# Shaping a minibinder against a DUF6457 protein

The target is a DUF6457 domain-containing protein from Actinomycetes. Its binding site is a mostly helical, largely hydrophobic surface with a few charged side chains, and the binder is a three-helix miniprotein of 77 residues.

Target sequence: MRGDETEKMAAMNRWLDAVCAELEVDRSVMDANSAALLRLISDVAHGPSRPGAPLTAFLVGLAGASAPGPAAPAVGERIEKVSRLVESWPGAGAPA

Starting binder: MSDDDEDDFLFTIGFVLFAMAIAGMGGIDVDRLREKAMRFADKAFADSPDKDEIRRALKRLLDEAARIIEELRRRRS

Predicted structure:
């Protein structure tokens, strides 16, 4: 692999592992959802709203943690719902 | 700030806020989480020429996130 993207993803994953350890977040929730969440943050930032991207991640975390049942699948379902909202949002996928 | 630097900021902050929401709704002390998150951001952006601006912006976001988490926990109790 010769691109920045692979190295950035590896550095990001190491960072997330450290964040989970320090903040005492269950690794299973983060591990199950980190890739989808990265994609969602990128899609929100490049489509609907760049400053809204981190806030979207926060809202998904709140909603997933507030839902009945295990957090990992609840978060995943909310990521998929918001991803569909991004896809339907005016201007989504617009040229850079 | 380049697009790559802004993307790194957005990813870092997004995951920190996500982690804070999960841990805080799970019962972890939000004041402790806020302090730990600030320490991680200080490390992540230690070499950035914009680190003081990033730190201030993150602090405002984390303060608000903590208030929201505490309010939601209160309403659930």
């Amino acid at each position: 692999m010769r691109g920045d993207e692979t190295e950035k993803m590896a550095a990001m994953n190491r960072w997330l592992d450290a964040v989970c350890a320090e903040l005492e977040v269950d690794r299973s929730v983060m591990d199950a959802n980190s890739a989808a969440l990265l994609r969602l943050i990128s899609d929100v930032a490049h489509g609907p709203s760049r400053p809204g991207a981190p806030l979207t991640a926060f809202l998904v975390g709140l909603a997933g943690a507030s839902a009945p049942g295990p957090a990992a699948p609840a978060v995943g379902e909310r990521i998929e719902k918001v991803s569909r909202l991004v896809e339907s949002w005016p201007g989504a996928g617009a040229p850079a | 700030m380049s697009d790559d630097d802004e993307d790194d900021f957005l990813f870092t902050i997004g995951f920190v806020l996500f982690a804070m929401a999960i841990a805080g709704m799970g019962g972890i002390d939000v004041d402790r989480l806020r302090e730990k998150a600030m320490r991680f951001a200080d490390k992540a952006f230690a070499d950035s020429p914009d680190k003081d601006e990033i730190r201030r912006a993150l602090k405002r976001l984390l303060d608000e996130a903590a208030r929201i988490i505490e309010e939601l926990r209160r309403r659930r109790s």

Every structure here, and every gain, loss or tie, is a computed estimate rather than a measurement. Each mutant is built on the best design so far and compared with it. Swaps are always in the binder.

## Helix 1 and its flanking helices

The first mutant combines Phe11Leu, Phe15Ile, Ala19Tyr and Lys36Gln. Both phenylalanines lie against the target's Leu38 and Ile41, Ala19 grazes its Val19, and Lys36 forms a salt bridge with its Glu22. With these swaps in place, predicted binding stays level, so the starting design stands. The salt bridge goes and the smaller Leu11 and Ile15 cover less surface, but Tyr19 packs against the target's Leu16, Val19, Cys20 and Met30, perhaps compensating.

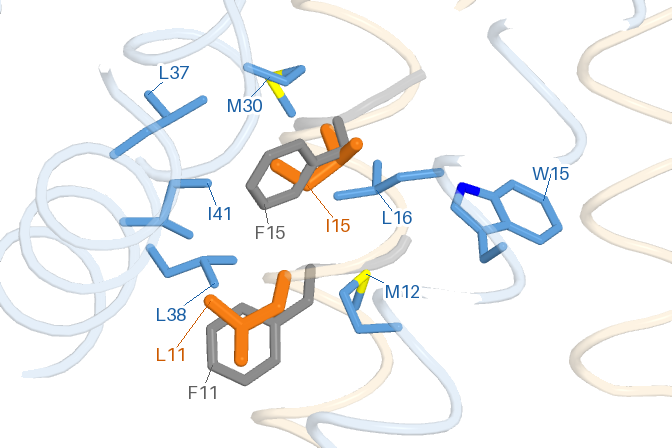
Phe15Ile and Phe11Leu near the target's Leu37, Leu38 and Ile41, with old side chains gray, new ones orange and target residues blue. In every panel, a dashed line is a polar contact in that particular model; the description keeps to bonds found in a majority of the models.

Next come Ile22Met, Phe40Tyr and Leu61Gln, one per helix. Ile22 touches the target's Val25, Val29 and Gly61, Phe40 its Trp15, Ala18 and Val19, and Leu61 its Leu55. When these are applied, contact with the target should weaken. Met22 trades the valines for the target's Ala65, Tyr40 keeps only Trp15, and Gln61 hardly reaches Leu55. Adding polar groups to greasy contacts may be part of the cost.

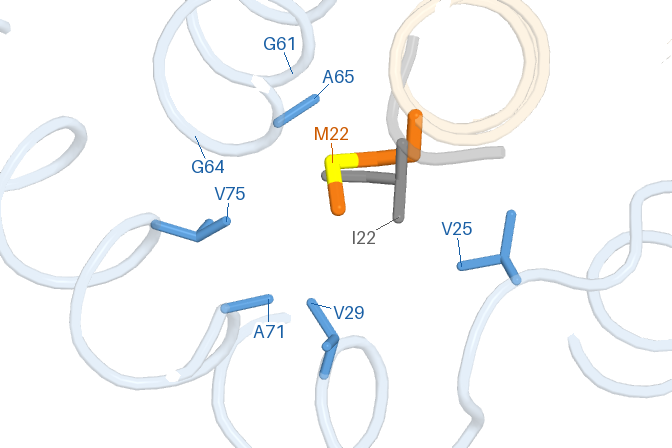
Ile22Met beside the target's Val25, Val29, Gly61 and Ala65.

Thr12Ile changes a helix 1 residue resting on the target's Trp15. Here is the call: predicted binding is flat, and the swap is not kept. Isoleucine meets the same ring, suggesting that either branched side chain serves.

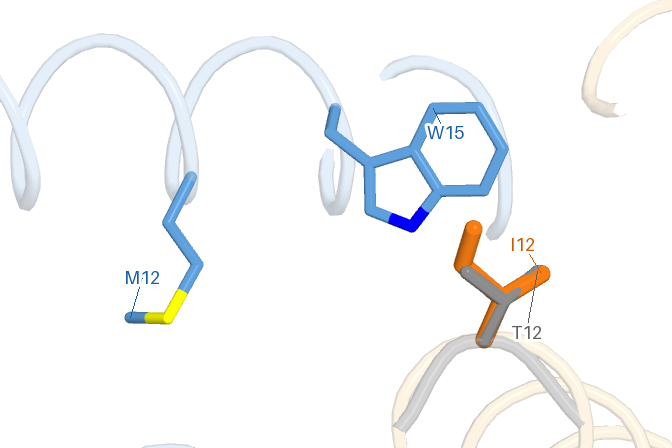
Thr12Ile beside the target's Met12 and Trp15.

Gly26Pro, Leu62Val and Leu72Ala follow. Of the original residues, only Leu72 steadily touches the target, at its Leu62. Due to these swaps, the modelled interaction is badly undermined. No reliable bound arrangement emerges, so contacts offer no explanation, though proline could strain the binder's loop.

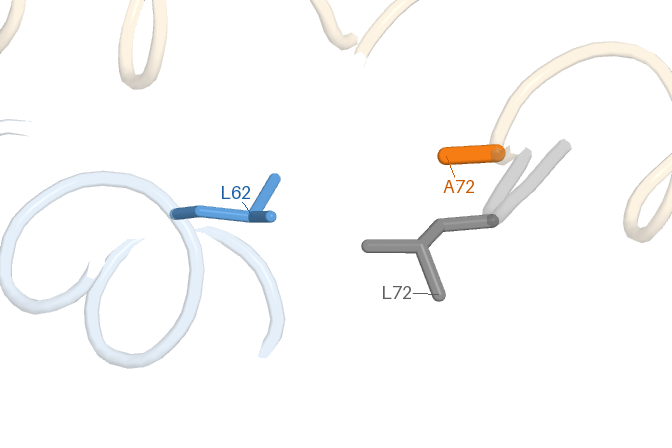
Leu72Ala beside the target's Leu62.

Another mutant carries Phe11Leu, Phe18Gln, Arg32Ala and Leu33Ile. Phe11 covers the target's Leu38 and Ile41, and Phe18 sits among its Met30, Leu37, Ala57, Gly61 and Val75. Arg32 brushes the target's Glu24, while Leu33 meets its Leu23. The predicted verdict is an impaired binder. Gln18 hydrogen-bonds to the backbone of Ala57 but loses Val75, and the binder's Phe15 lets go of the target's Ser34, Leu37 and Leu38. One hydrogen bond may not repay the lost packing.

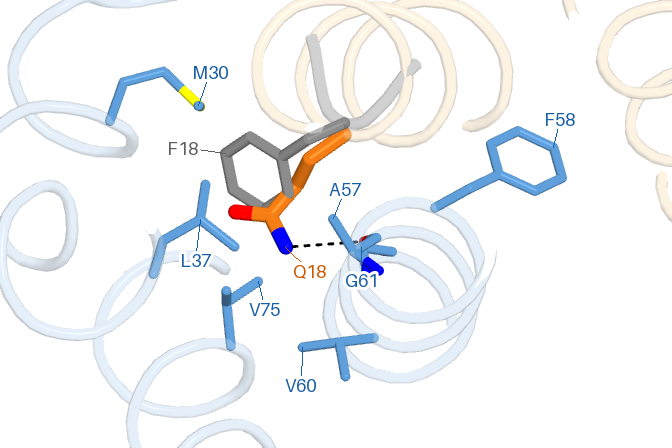
Phe18Gln among the target's Met30, Leu37, Ala57 and Val75.

## Around the target's Phe58

Ile13Val, Phe40Leu, Ala65Leu and Leu72Phe alter residues that touch the target's Pro54, Trp15, Phe58 and Leu62, respectively. With these four, predicted binding weakens sharply. The complex is too uncertain to interpret, and no single swap can be blamed.

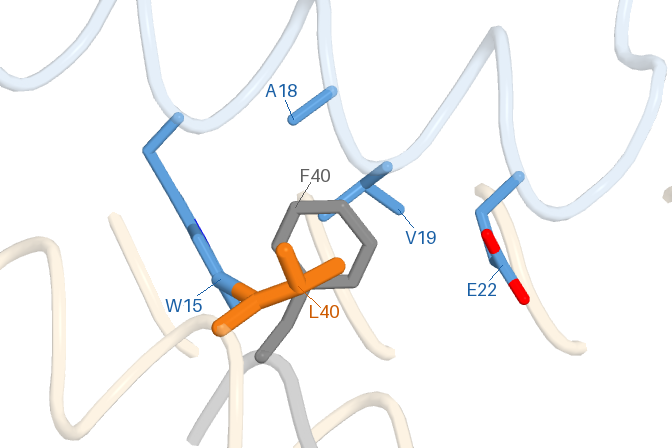
Phe40Leu beside the target's Trp15, Ala18, Val19 and Glu22.

Ala65Trp enlarges a helix 3 residue that packs against the target's Phe58. With it in place, predicted binding falls steeply, leaving no trustworthy docking. The binder's Leu17, Ala21, Ile68 and Ile69 already surround that ring, so tryptophan may lack room in this particular design.

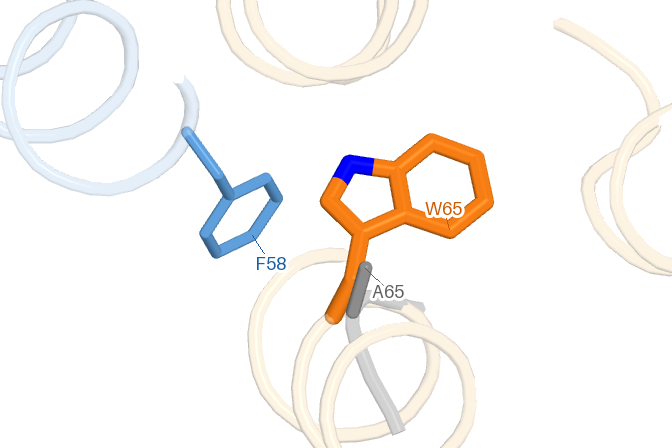
Ala65Trp beside the target's Phe58.

Leu10Trp, Ala21Trp and Ile68Tyr introduce three aromatics. Leu10 lies on the target's Arg50 and Pro54, Ala21 on its Phe58, Gly61 and Leu62, and Ile68 on its Phe58. When they are applied, contact should weaken drastically. The model finds no convincing fit, plausibly because large rings hold closely packed helices apart.

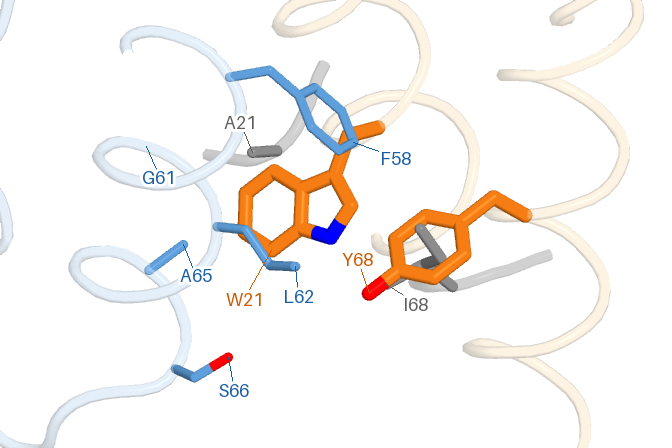
Ala21Trp and Ile68Tyr near the target's Phe58, Gly61 and Leu62.

## The length of helix 1 and the tip of helix 3

Phe11Leu, Phe18Ile, Met25Ile and Leu33Met exchange hydrophobic residues that touch the target's Leu38, Met30, Leu62 and Leu23, respectively. The call is that predicted binding is far down. With no dependable complex the cause is unclear, but keeping side chains greasy is evidently not enough.

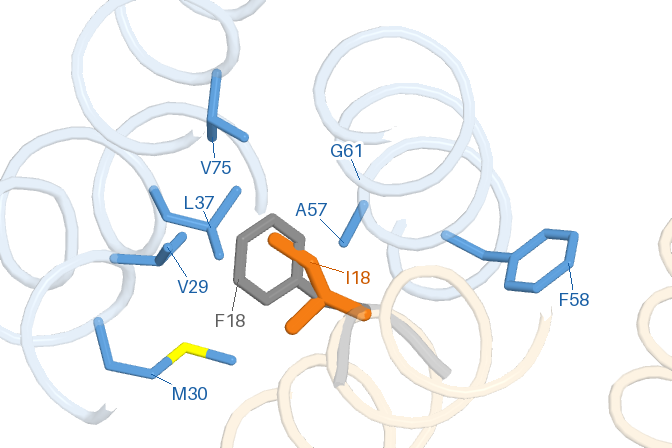
Phe18Ile among the target's Met30, Leu37, Ala57 and Val75.

Asp7Asn, Ala23Gln and Arg76Trp lie toward the edges. Asp7 forms a salt bridge with the target's Arg50, Ala23 skims its Leu23 and Val25, and Arg76 skims its Ala65 and Ser66. Due to these swaps, the modelled interaction is severely undermined, with no clear placement for the binder. Removing the charge opposite Arg50 is one possible cause.

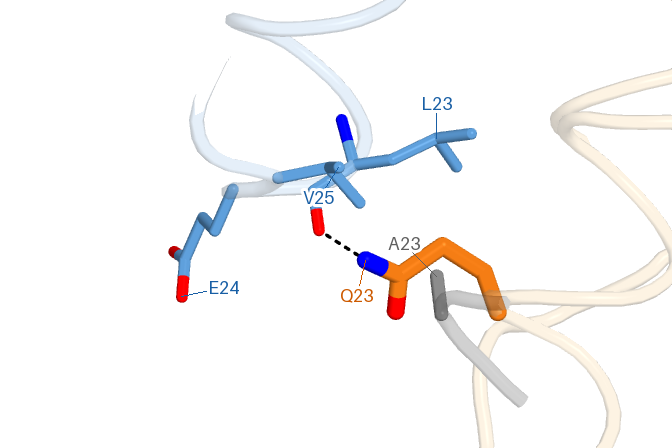
Ala23Gln near the target's Leu23, Glu24 and Val25.

Then come Asp3Glu, Val16Ile and Leu72Trp. Asp3 has no stable partner, Val16 grazes the target's Trp15, and Leu72 packs on its Leu62. The predicted verdict is an improved binder, and this becomes the best design so far. Glu3 just reaches the target's His46 and Arg50, Ile16 brushes its Leu23, and Trp72 spans its Leu62 and Ser66. Each is a little longer or larger than before, and they may share the gain.

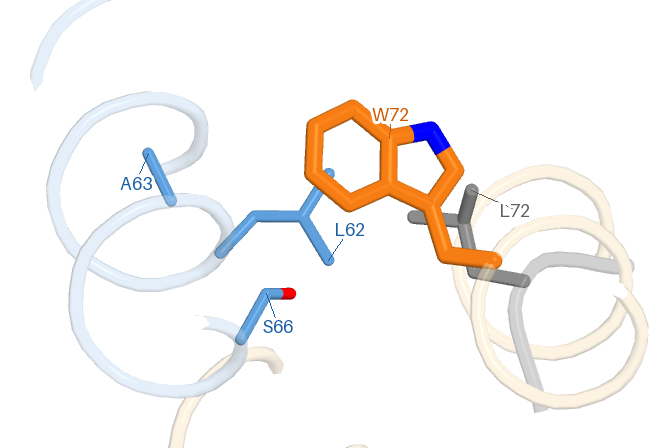
Leu72Trp beside the target's Leu62, Ala63 and Ser66.

On this new background, a mutant combines Ile13Met, Leu17Lys, Phe18Ile and Ile68Ala. Ile13 and Leu17 meet the target's Pro54, Leu17 and Ile68 its Phe58, and Phe18 its Met30 and Leu37. With these swaps, predicted binding weakens greatly, and no credible complex forms. Burying lysine's charge against nonpolar rings is a likely liability.

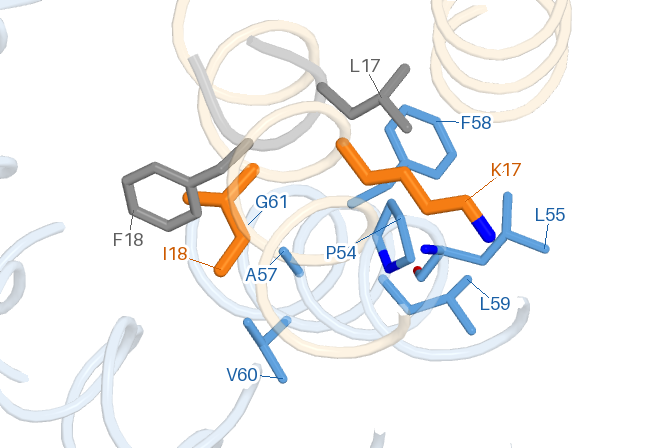
Phe18Ile and Leu17Lys, laid onto the earlier design's pose, near the target's Pro54, Ala57 and Phe58.

Trp72Ala removes the ring lying across the target's Leu62 and Ser66. With alanine in place, predicted binding stays level, and Trp72 is retained. Ala72 only grazes Leu62, so bulk here seems dispensable, and tryptophan alone probably does not explain the earlier gain.

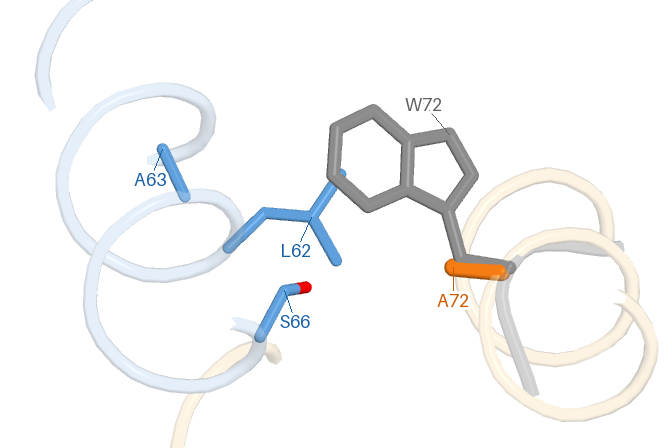
Trp72Ala beside the target's Leu62, Ala63 and Ser66.

Leu10Asn, Phe15Met, Ala19Lys and Ala21Gln run along helix 1, where the old residues touch the target's Pro54, Leu37, Leu23 and Phe58, respectively. When they are applied, contact should weaken dramatically. The binder's position becomes uncertain, perhaps because three polar side chains now interrupt its hydrophobic face.

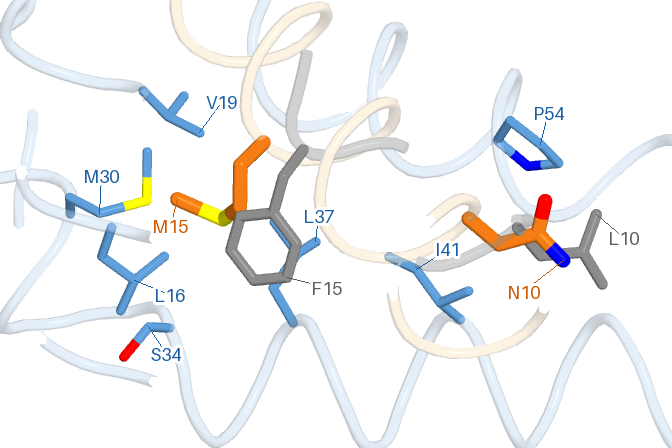
Phe15Met and Leu10Asn, laid onto the earlier design's pose, near the target's Met30, Leu37 and Pro54.

Phe11Glu, Thr12Ile, Ala21Gly and Met25Ala share that helix. Phe11 touches the target's Leu38, Ile41 and Ser42, Thr12 its Trp15, Ala21 its Phe58, Gly61 and Leu62, and Met25 its Leu62, Ala65 and Ser66. Here the call is that predicted binding is up, and all four carry forward.

The swapped residues actually touch less, with Glu11 keeping only Leu38, and the binder's Phe15 loses Ile41. However, its Phe18 gains the target's Val60, Met20 gains Phe58, and Ile22 gains Ala65. Smaller residues at 21 and 25 may let the helix settle closer, though neither is tested alone.

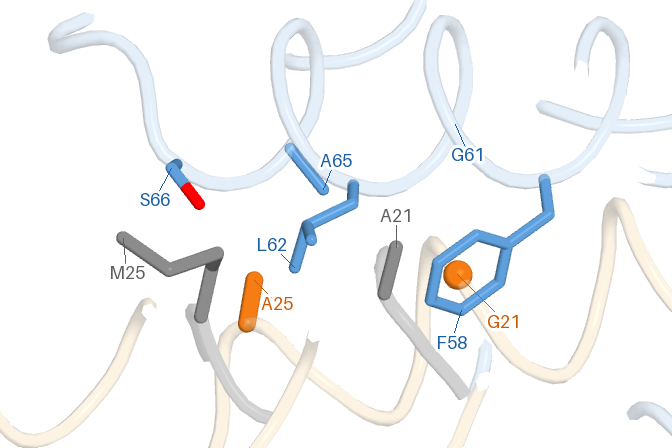
Met25Ala and Ala21Gly near the target's Phe58, Gly61, Leu62, Ala65 and Ser66.

Glu11Asp, Ile13Tyr, Phe18Ile and Ala65Glu replace residues that touch the target's Leu38, Pro54, Met30 and Phe58, respectively. Due to these swaps, the modelled interaction is heavily undermined. There is no reliable structure to inspect, but a charge beside Phe58 or extra bulk at Pro54 could be costly.

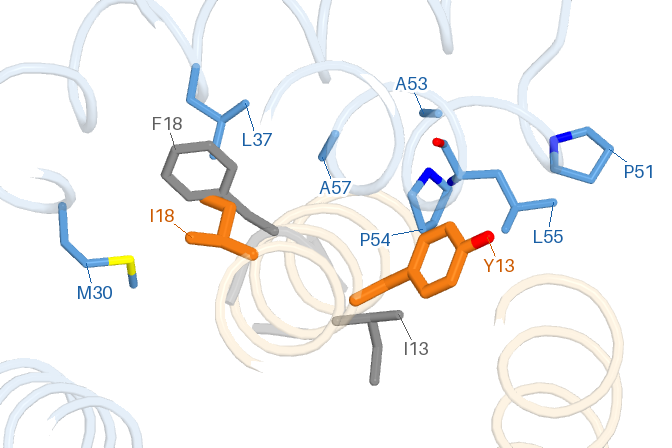
Phe18Ile and Ile13Tyr, laid onto the earlier design's pose, near the target's Met30, Leu37 and Pro54.

Phe18Ile now appears alone, replacing the ring among the target's Met30, Leu37, Ala57, Val60, Gly61 and Val75. The predicted verdict is an equivalent binder, so Phe18 stays. Isoleucine loses Val60 and Val75 but keeps the rest. A smaller hydrophobe seems adequate here, which points to the previous mutant's other swaps, or the combination, as its problem.

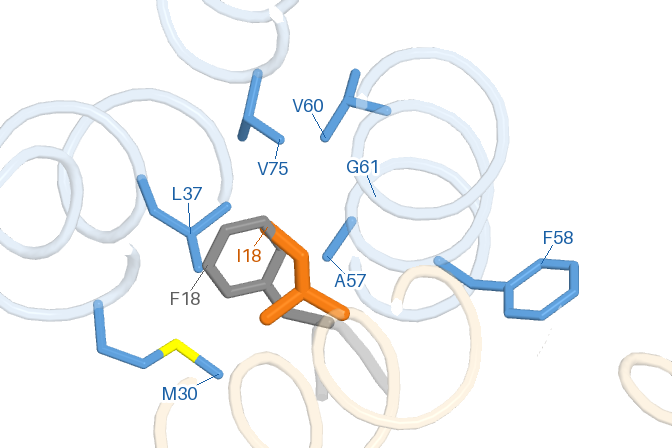
Phe18Ile among the target's Met30, Leu37, Ala57, Val60, Gly61 and Val75.

## Helix 2 and the surface around the target's Trp15

Lys36Phe, Phe40Ile, Ala65Trp and Ile69Tyr span helices 2 and 3. Lys36 touches the target's Glu22, Phe40 now only its Trp15, and Ala65 and Ile69 its Phe58. With these swaps, predicted binding weakens. Phe36 spreads over the target's Val19, Glu22 and Leu23, while Ile40 reaches only Trp15. Trp65 does pack on Phe58 this time, as does Tyr69, but the binder's Ile68 loses that ring and Trp72 loses a hydrogen bond to the target's Ser66. The added bulk may displace helix 3.

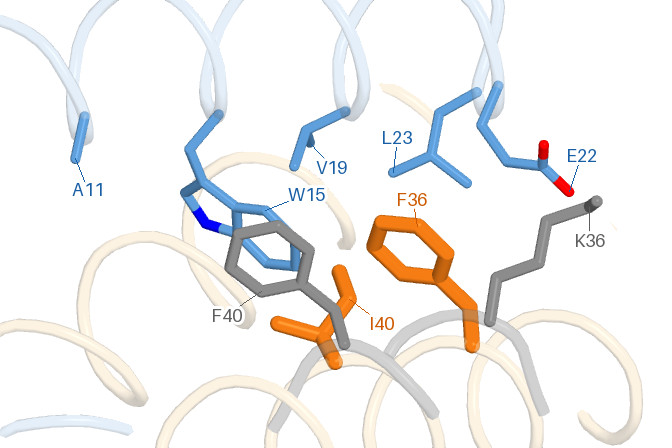
Lys36Phe and Phe40Ile near the target's Trp15, Val19, Glu22 and Leu23.

Phe40Leu, on its own, replaces the ring resting on the target's Trp15. With it in place, predicted binding rises, and the swap is kept. Leu40 holds Trp15 and adds the target's Ala18, Val19, Glu22 and Leu23. Its shape seems to follow this helix better than phenylalanine's, a benefit not apparent in the earlier mutant that carried it with three other swaps.

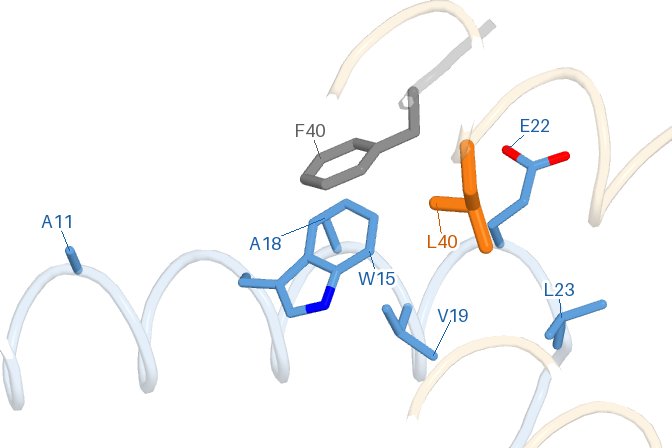
Phe40Leu beside the target's Trp15, Ala18, Val19, Glu22 and Leu23.

## The interface as a whole

That last mutant is the best overall, with a confidently modelled interface and far better predicted binding than the start. It carries Asp3Glu, Phe11Glu, Thr12Ile, Val16Ile, Ala21Gly, Met25Ala, Phe40Leu and Leu72Trp.

Final binder: MSEDDEDDFLEIIGFILFAMGIAGAGGIDVDRLREKAMRLADKAFADSPDKDEIRRALKRLLDEAARIIEEWRRRRS

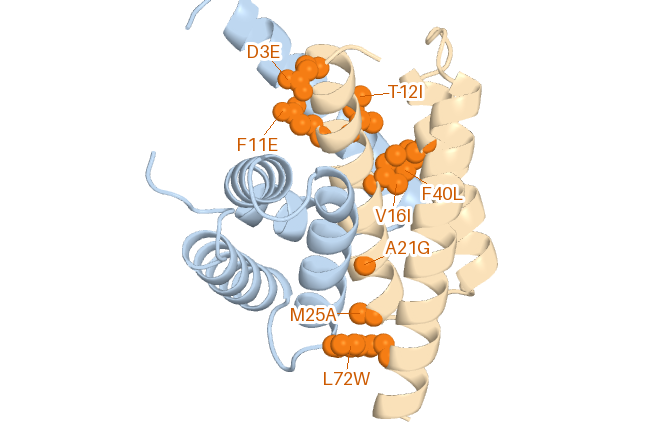
The final complex, with the target pale blue, the binder pale orange and side chains that differ from the start as orange spheres.

The predictions favor a hydrophobic helix 1, with Leu10, Ile13 and Leu17 on the target's Pro54, and Phe15 and Phe18 against its Met30 and Leu37. Isoleucine also serves at 18. Small residues at 21 and 25 accompany a gain, and position 11 need not be aromatic.

On helix 2, leucine at 40 is the one improvement traced to a single swap. On helix 3, the favored arrangement places Ala65, Ile68 and Ile69 around the target's Phe58, while 72 accepts large or small side chains. Salt bridges border this core, from Asp7 to the target's Arg50, Arg39 to its Glu22, and Lys36 to its Glu24.

The predictions argue against crowding the target's Phe58 with large rings, or putting polar groups in the middle of the hydrophobic face, although most of that evidence comes from combined swaps.